Researcher: A tryptophan sits on a strand in this site, between a tyrosine and an isoleucine. The target is a bacterial N-acetyltransferase, and the binder is a 77-residue minibinder.

Target sequence: MNRDEHVFTIRETVLPTDPDSVLHIVVSTGFFNAEEIQIAVELVDENLQKGAEKSGYHFVFMECKDEVMGYSCYGRIPGTLTSYDLYWIAIGKRWQRLGLGHRMMTATEERIRAAGGHQIFIETSSTDLYHPTHVFYEHCRYSLDHVFPDFYAPGDSKYVYVKRLVESSEPVEPGSTD

Starting binder sequence: SEEERRIEREIERSRRFLERYRRFFLSRGELGRERYEYLEREVRRTIREDRTLDALDAAQNLLLRAKLDMLKRENSF

The two are predicted to dock like this:
């Protein structure tokens, strides 16, 4: 039996049901406060209403049958050609601790690379509550590039993690406009 | 016209974003208050003086990006 006997699919197109799917996922984790939940859903709504390119918010959904197991949201940093932010990556509580975080990150990085991305930035908190998050990013080969002291509050700094996707600077081929 | 109705919907959406985000920014002390006052001025100026879909979209993105930059980004796995 193949390791994917519980086949999951990767979907990039946002569906009208996805605001609810994302809401369920982020609520289920217990880590997101009300404001974080609100904006997580609003980014989905922006993509749904305006499309990925106009909104600037791109998604990867990991599904098993009729259930969204997890998702990521990313976008090209305004004013750059090849630098990307990873805004959110989350696995629903039911699906956690099954190694899906790394698989979700890999799927996201593949999309960013295919879109011409050369590097990915991830921002997070410095506090002990986020230590497992730091370990996860480091396991995914991100490096802590910068610290903004006390950004969120005294003793709560912003960490910026970076991963380079290319080993050399090759020109980015322009996207076709058709 | 349909284009005018679309613009009016985006204006209303921009106002709703201002209302929803006000409490978030004001809860972030003086920095949050100053940021919200700047953002509110820019959004209201756009609604008043530059009523194009592109300008309203940019104003909405300014708000979303500012909130996103002040949030902790999390994952759970």
């Amino acid at each position: 039996m193949n390791r994917d006997e519980h086949v999951f699919t990767i979907r990039e197109t946002v569906l009208p049901t996805d605001p609810d799917s994302v809401l369920h996922i982020v609520v289920s984790t217990g880590f997101f406060n009300a404001e974080e939940i609100q904006i997580a859903v609003e980014l989905v709504d922006e993509n749904l209403q305006k499309g990925a390119e106009k909104s600037g918010y791109h998604f990867v959904f990991m599904e098993c049958k009729d259930e969204v197991m997890g998702y990521s949201c990313y976008g090209r940093i305004p004013g750059t050609l090849t630098s990307y932010d990873l805004y959110w990556i989350a696995i629903g509580k039911r699906w956690q601790r099954l190694g899906l975080g790394h698989r979700m990150m890999t799927a996201t990085e593949e999309r960013i690379r295919a879109a011409g991305g050369h590097q990915i930035f991830i921002e997070t908190s410095s506090t002990d509550l986020y230590h497992p998050t730091h370990v996860f990013y480091e396991h995914c080969r991100y490096s802590l590039d910068h610290v903004f002291p006390d950004f969120y509050a005294p003793g709560d700094s912003k960490y910026v993690y970076v991963k380079r996707l290319v080993e050399s600077s090759e020109p980015v081929e322009p996207g076709s406009t058709d | 016209s349909e284009e005018e109705r679309r613009i009016e919907r985006e204006i209303e959406r921009s106002r709703r974003f201002l209302e929803r985000y006000r409490r978030f920014f004001l809860s972030r002390g003086e920095l949050g208050r100053e940021r919200y006052e700047y953002l509110e001025r820019e959004v209201r100026r756009t609604i008043r003086e530059d009523r194009t879909l592109d300008a309203l979209d940019a104003a909405q993105n300014l708000l979303l990006r500012a909130k996103l930059d002040m949030l902790k980004r999390e994952n759970s796995f």

How does the binder sit?

Modeller: All structures and binding outcomes here are computed by structure prediction, not measured. The binder's first and third helices lie against an acidic target helix bearing E35, E42 and E46. The third also reaches target W88, the tryptophan, and leads into a tail that runs among the target's aromatic residues. Each variant is compared with its parent, the best design so far.

Researcher: What do Q60Y and R65D do in the binder's third helix?

Modeller: Predicted affinity decreases, and the binder has no reliable placement. In the parent, Q60 hydrogen-bonds to target K50, while R65 forms a salt bridge with target D85 and a hydrogen bond with Y87. Aspartate could repel D85, but either substitution may be responsible.

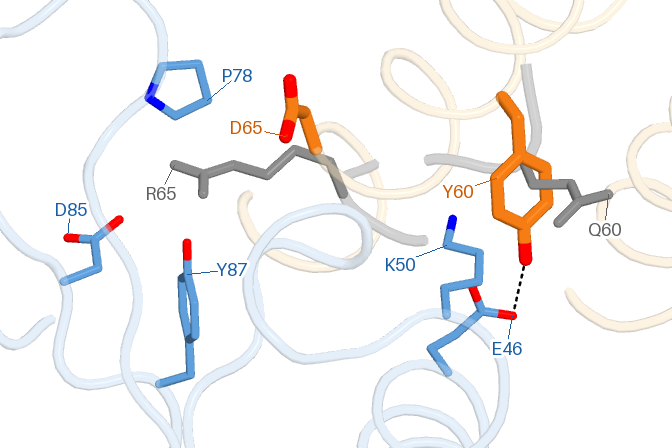
Binder substitutions R65D and Q60Y near target K50, D85 and Y87, with old side chains gray, new ones orange and target residues blue. Here and below, any dashes link polar atoms that lie close in one sampled model; the discussion ignores those that don't recur across predictions.

Researcher: And N75G with F77I, in the tail?

Modeller: Predicted affinity is about the same, so the parent stays. N75 hydrogen-bonds to target Y137, and F77 rests against target I91, G101 and F136. Their smaller replacements only graze the target. Binder L64 gains contacts, which might compensate.

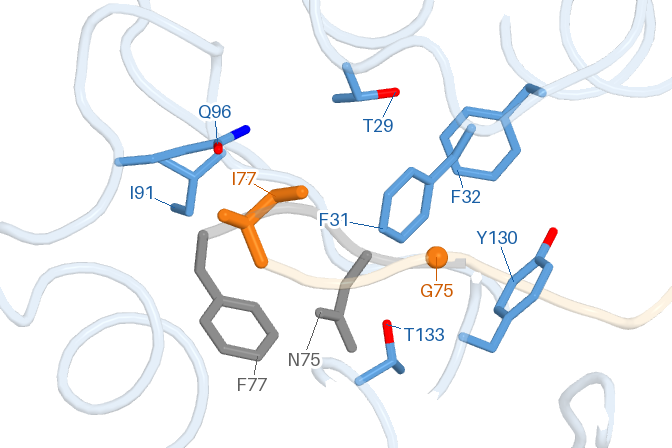
F77I and N75G near target F31, I91, Q96 and T133.

Researcher: What about D54E in the third helix and K72E in the tail?

Modeller: The pair decreases predicted affinity and leaves the pose uncertain. The parent's D54 pairs with target K54, and its K72 with target D156. D54E keeps its charge whereas K72E reverses it, so repulsion from D156 is a plausible cause, though it isn't isolated.

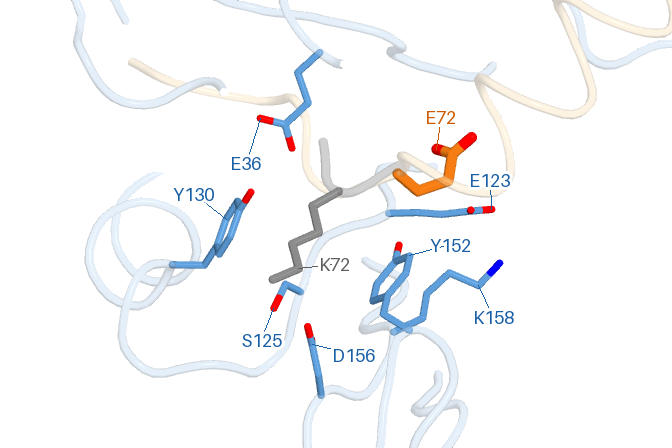
K72E near target Y130, Y152 and D156.

Researcher: Suppose D54Q comes with L71H, at the base of the tail?

Modeller: Predicted affinity decreases, with no dependable complex to inspect. Glutamine lacks the charge for a salt bridge with target K54, and histidine is more polar than the leucine lying against target E36 and I39. Either could matter.

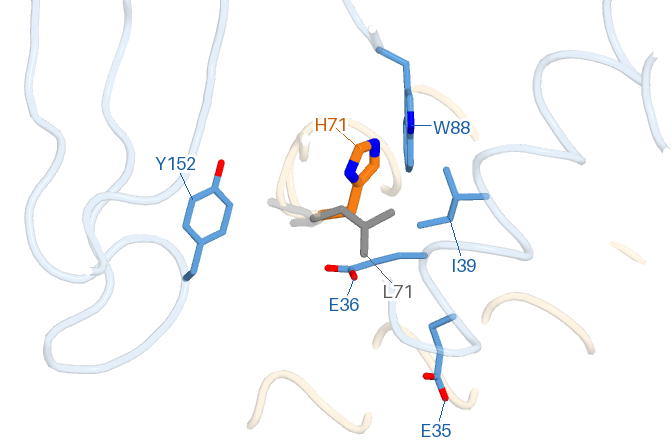
L71H near target E36 and I39.

Researcher: How do R65Y and R73L fare?

Modeller: They decrease predicted affinity, and the docking becomes unclear. In the parent, these arginines form salt bridges with target D85 and E123 respectively, and both contact Y87. Neutral replacements probably suit this acidic patch less well.

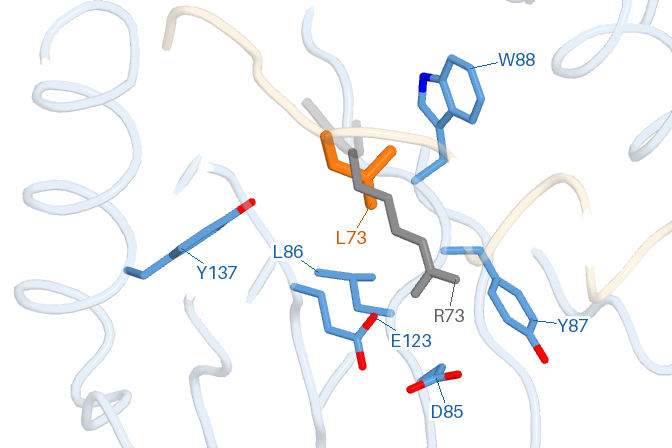
R73L near target D85, Y87 and E123.

Researcher: What happens with F17L in the first helix and L64F in the third?

Modeller: Predicted affinity increases, and this variant becomes the parent. Position 17 only brushes the target with either residue. L64 lies against target E46, whereas F64 spreads across target I39, E42, L43, E46 and Y57. The broad ring covers hydrophobic side chains and the carbon stems of the glutamates, making it the likelier contributor, although the two changes come together.

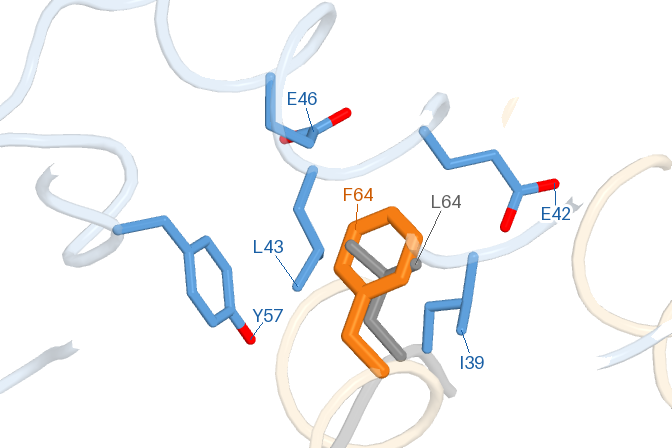
L64F near target I39, E42, L43, E46 and Y57.

Researcher: And D57Y in the third helix with E74S in the tail?

Modeller: This pair increases predicted affinity, and both are carried forward. Binder Y57 gives up the aspartate's salt bridge with target K50 but lies along both K50 and K54, whose long chains can accommodate a ring. S74 stays against target F31 and F32, loses contact with Y130 and hydrogen-bonds to E36. Removing two negative charges near an acidic helix may also help.

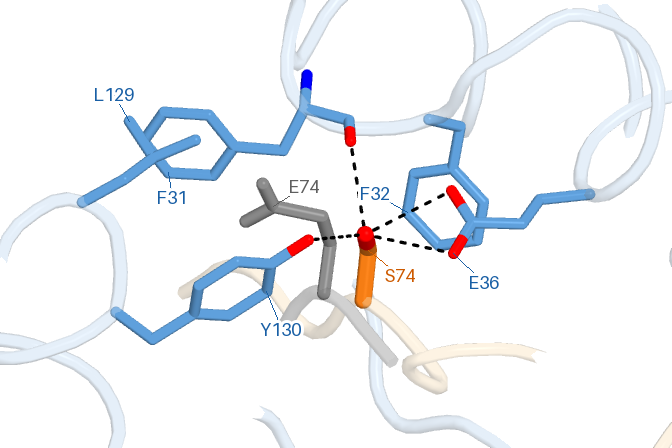
E74S near target F31, F32, E36 and Y130.

Researcher: What do F64Y and S74L do to that parent?

Modeller: Predicted affinity decreases, so neither is kept. Y64 retains the phenylalanine's contacts and adds a hydrogen bond to target E46. L74 trades its hydrogen bonds to target E36 for packing against E36 and Y130. Burying the hydroxyl or fitting the leucine could be costly, but the contacts don't settle it.

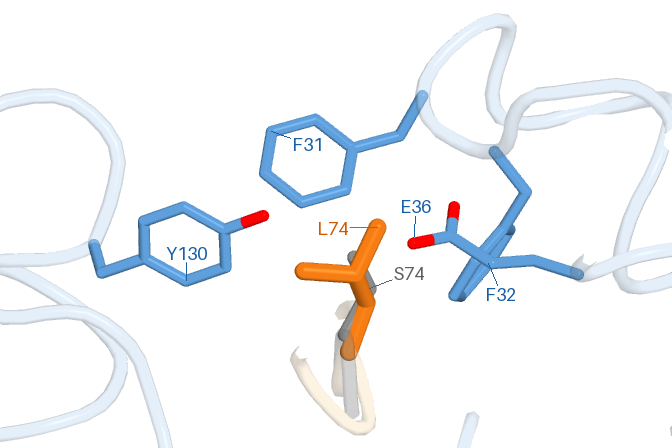
S74L near target F31, F32, E36 and Y130.

Researcher: What about R6V alone, early in the first helix?

Modeller: Predicted affinity is essentially unchanged, and the parent is retained. R6 only skims target Q49, and valine makes no lasting contact, so this position seems peripheral.

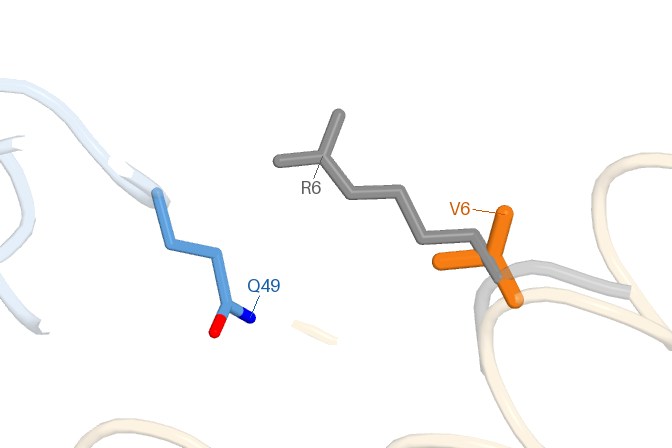
R6V near target Q49.

Researcher: And S74P on its own?

Modeller: It increases predicted affinity, giving a new parent. Proline loses serine's hydrogen bonds to target E36 but nestles against F31, F32 and E36, so those bonds appear dispensable. Its compact ring suits aromatic neighbours and may hold the tail in a favorable shape. Binder S76 also exchanges a hydrogen bond to target Q96 for one to the backbone of I91.

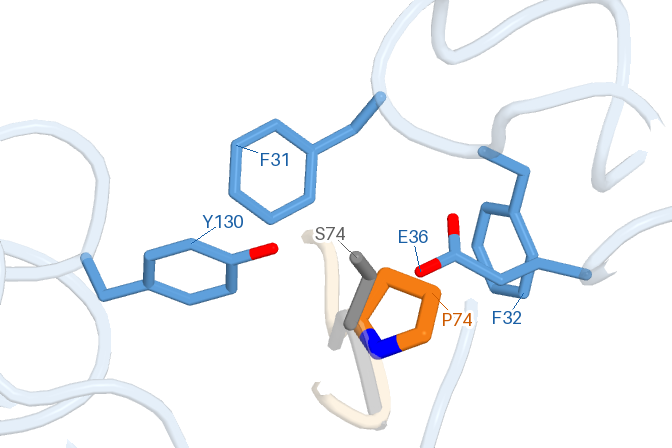
S74P near target F31, F32 and E36.

Researcher: How does F64I with L71E compare?

Modeller: Predicted affinity decreases sharply. Of the phenylalanine's target partners, E42, L43 and E46, isoleucine keeps only E46. E71 hydrogen-bonds to the backbone of target E36, but brings like charges together and lacks the leucine's backbone bond to target Y152. Lost coverage and repulsion could both contribute.

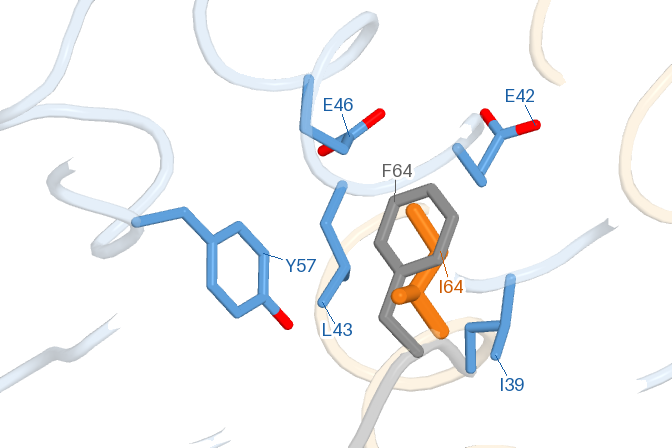
F64I near target E42, L43 and E46.

Researcher: What about K67R in the third helix, together with R73Y?

Modeller: There is a large decrease in predicted affinity. K67 forms a salt bridge with target E35 and hydrogen bonds with its backbone and Q38. Arginine loses these and pairs with target E42, so equal charge doesn't ensure equal contacts. Y73 still lies against target Y87 and E123 but cannot form the salt bridge. Either change might account for the drop.

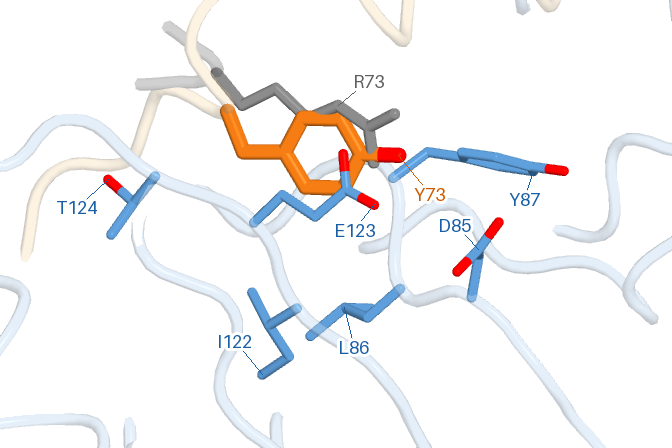
R73Y near target Y87, E123 and T124.

Researcher: And K72G with R73P?

Modeller: Predicted affinity decreases steeply. K72 runs along target S125, Y130 and Y152 and pairs with D156, whereas glycine scarcely reaches Y152. P73 touches target E123 and T124 but loses Y87 and the salt bridge. The tail also loses contact with target F31, suggesting that it shifts without its two charged anchors.

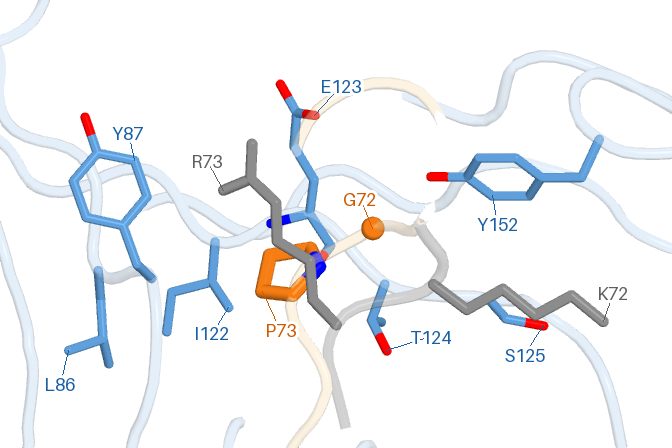
R73P and K72G near target Y87, E123, S125 and Y152.

Researcher: What do F24E in the first helix and K72L do?

Modeller: They greatly decrease predicted affinity, and no trustworthy pose emerges. The parent's F24 rests on target E35, which a glutamate would be expected to repel. Leucine at 72 could not pair with target D156. Their effects can't be separated.

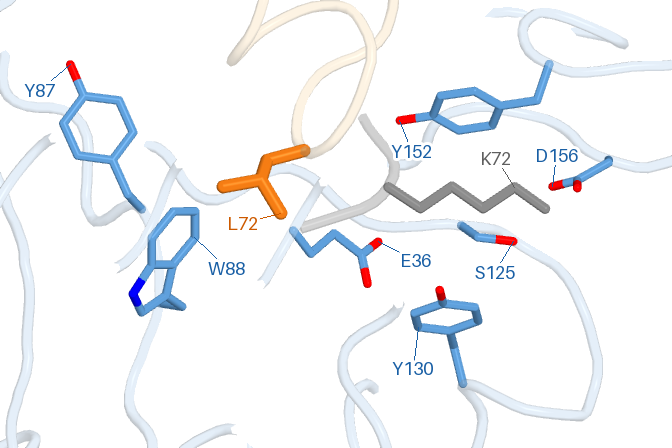
K72L, laid onto the earlier design's pose, near target Y130, Y152 and D156.

Researcher: And Q60Y by itself?

Modeller: Predicted affinity decreases markedly. The hydrogen bond to target K50 disappears, and tyrosine makes only glancing contact with E46. Glutamine's slim polar side chain apparently fits where a ring does not. This may also explain part of the earlier decrease with R65D.

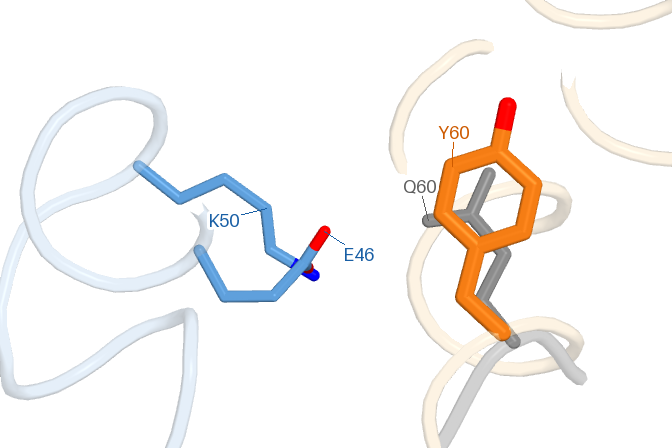
Q60Y near target E46 and K50.

Researcher: Which design is best overall?

Modeller: The S74P variant, which carries F17L, D57Y, L64F and E74P relative to the start. Its predicted affinity is far higher, and its interface is modelled with confidence.

Final binder sequence: SEEERRIEREIERSRRLLERYRRFFLSRGELGRERYEYLEREVRRTIREDRTLDALYAAQNLLFRAKLDMLKRPNSF

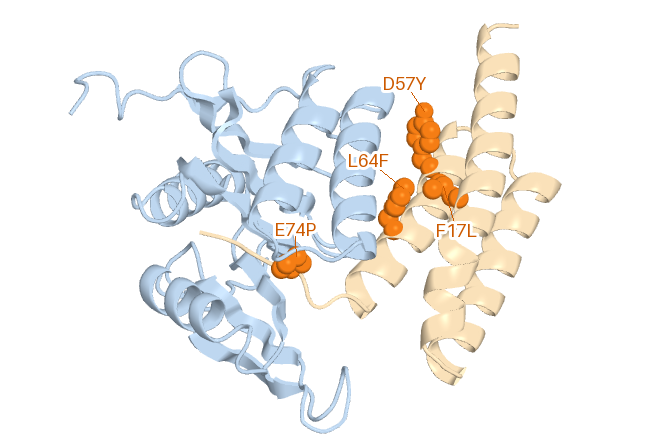
The whole final complex, with the target pale blue, the binder pale orange and side chains that differ from the start as orange spheres.

Researcher: What does this target want from a binder?

Modeller: Along the third helix, the predictions favor phenylalanine at 64 over target E42, L43 and E46, tyrosine at 57 along target K50 and K54, and glutamine at 60 bonding to K50. Binder L68, never varied, supplies hydrophobic contact with target I39, L43, Y87 and W88. In the tail, they favor proline at 74 against target F31 and F32. Only the preferences at 60 and 74 rest on single substitutions.

They also favor keeping binder R65, K67, K72 and R73 opposite target D85, E35, D156 and E123, respectively. Predicted affinity decreases in every variant that alters one of these, though always alongside another change. Binder positions 6, 75 and 77 appear more tolerant. The predictions argue against tyrosine at 60 and, less directly, against removing those positive charges, shrinking the side chain at 64, or placing acidic residues at 24 or 71 beside the target's glutamates.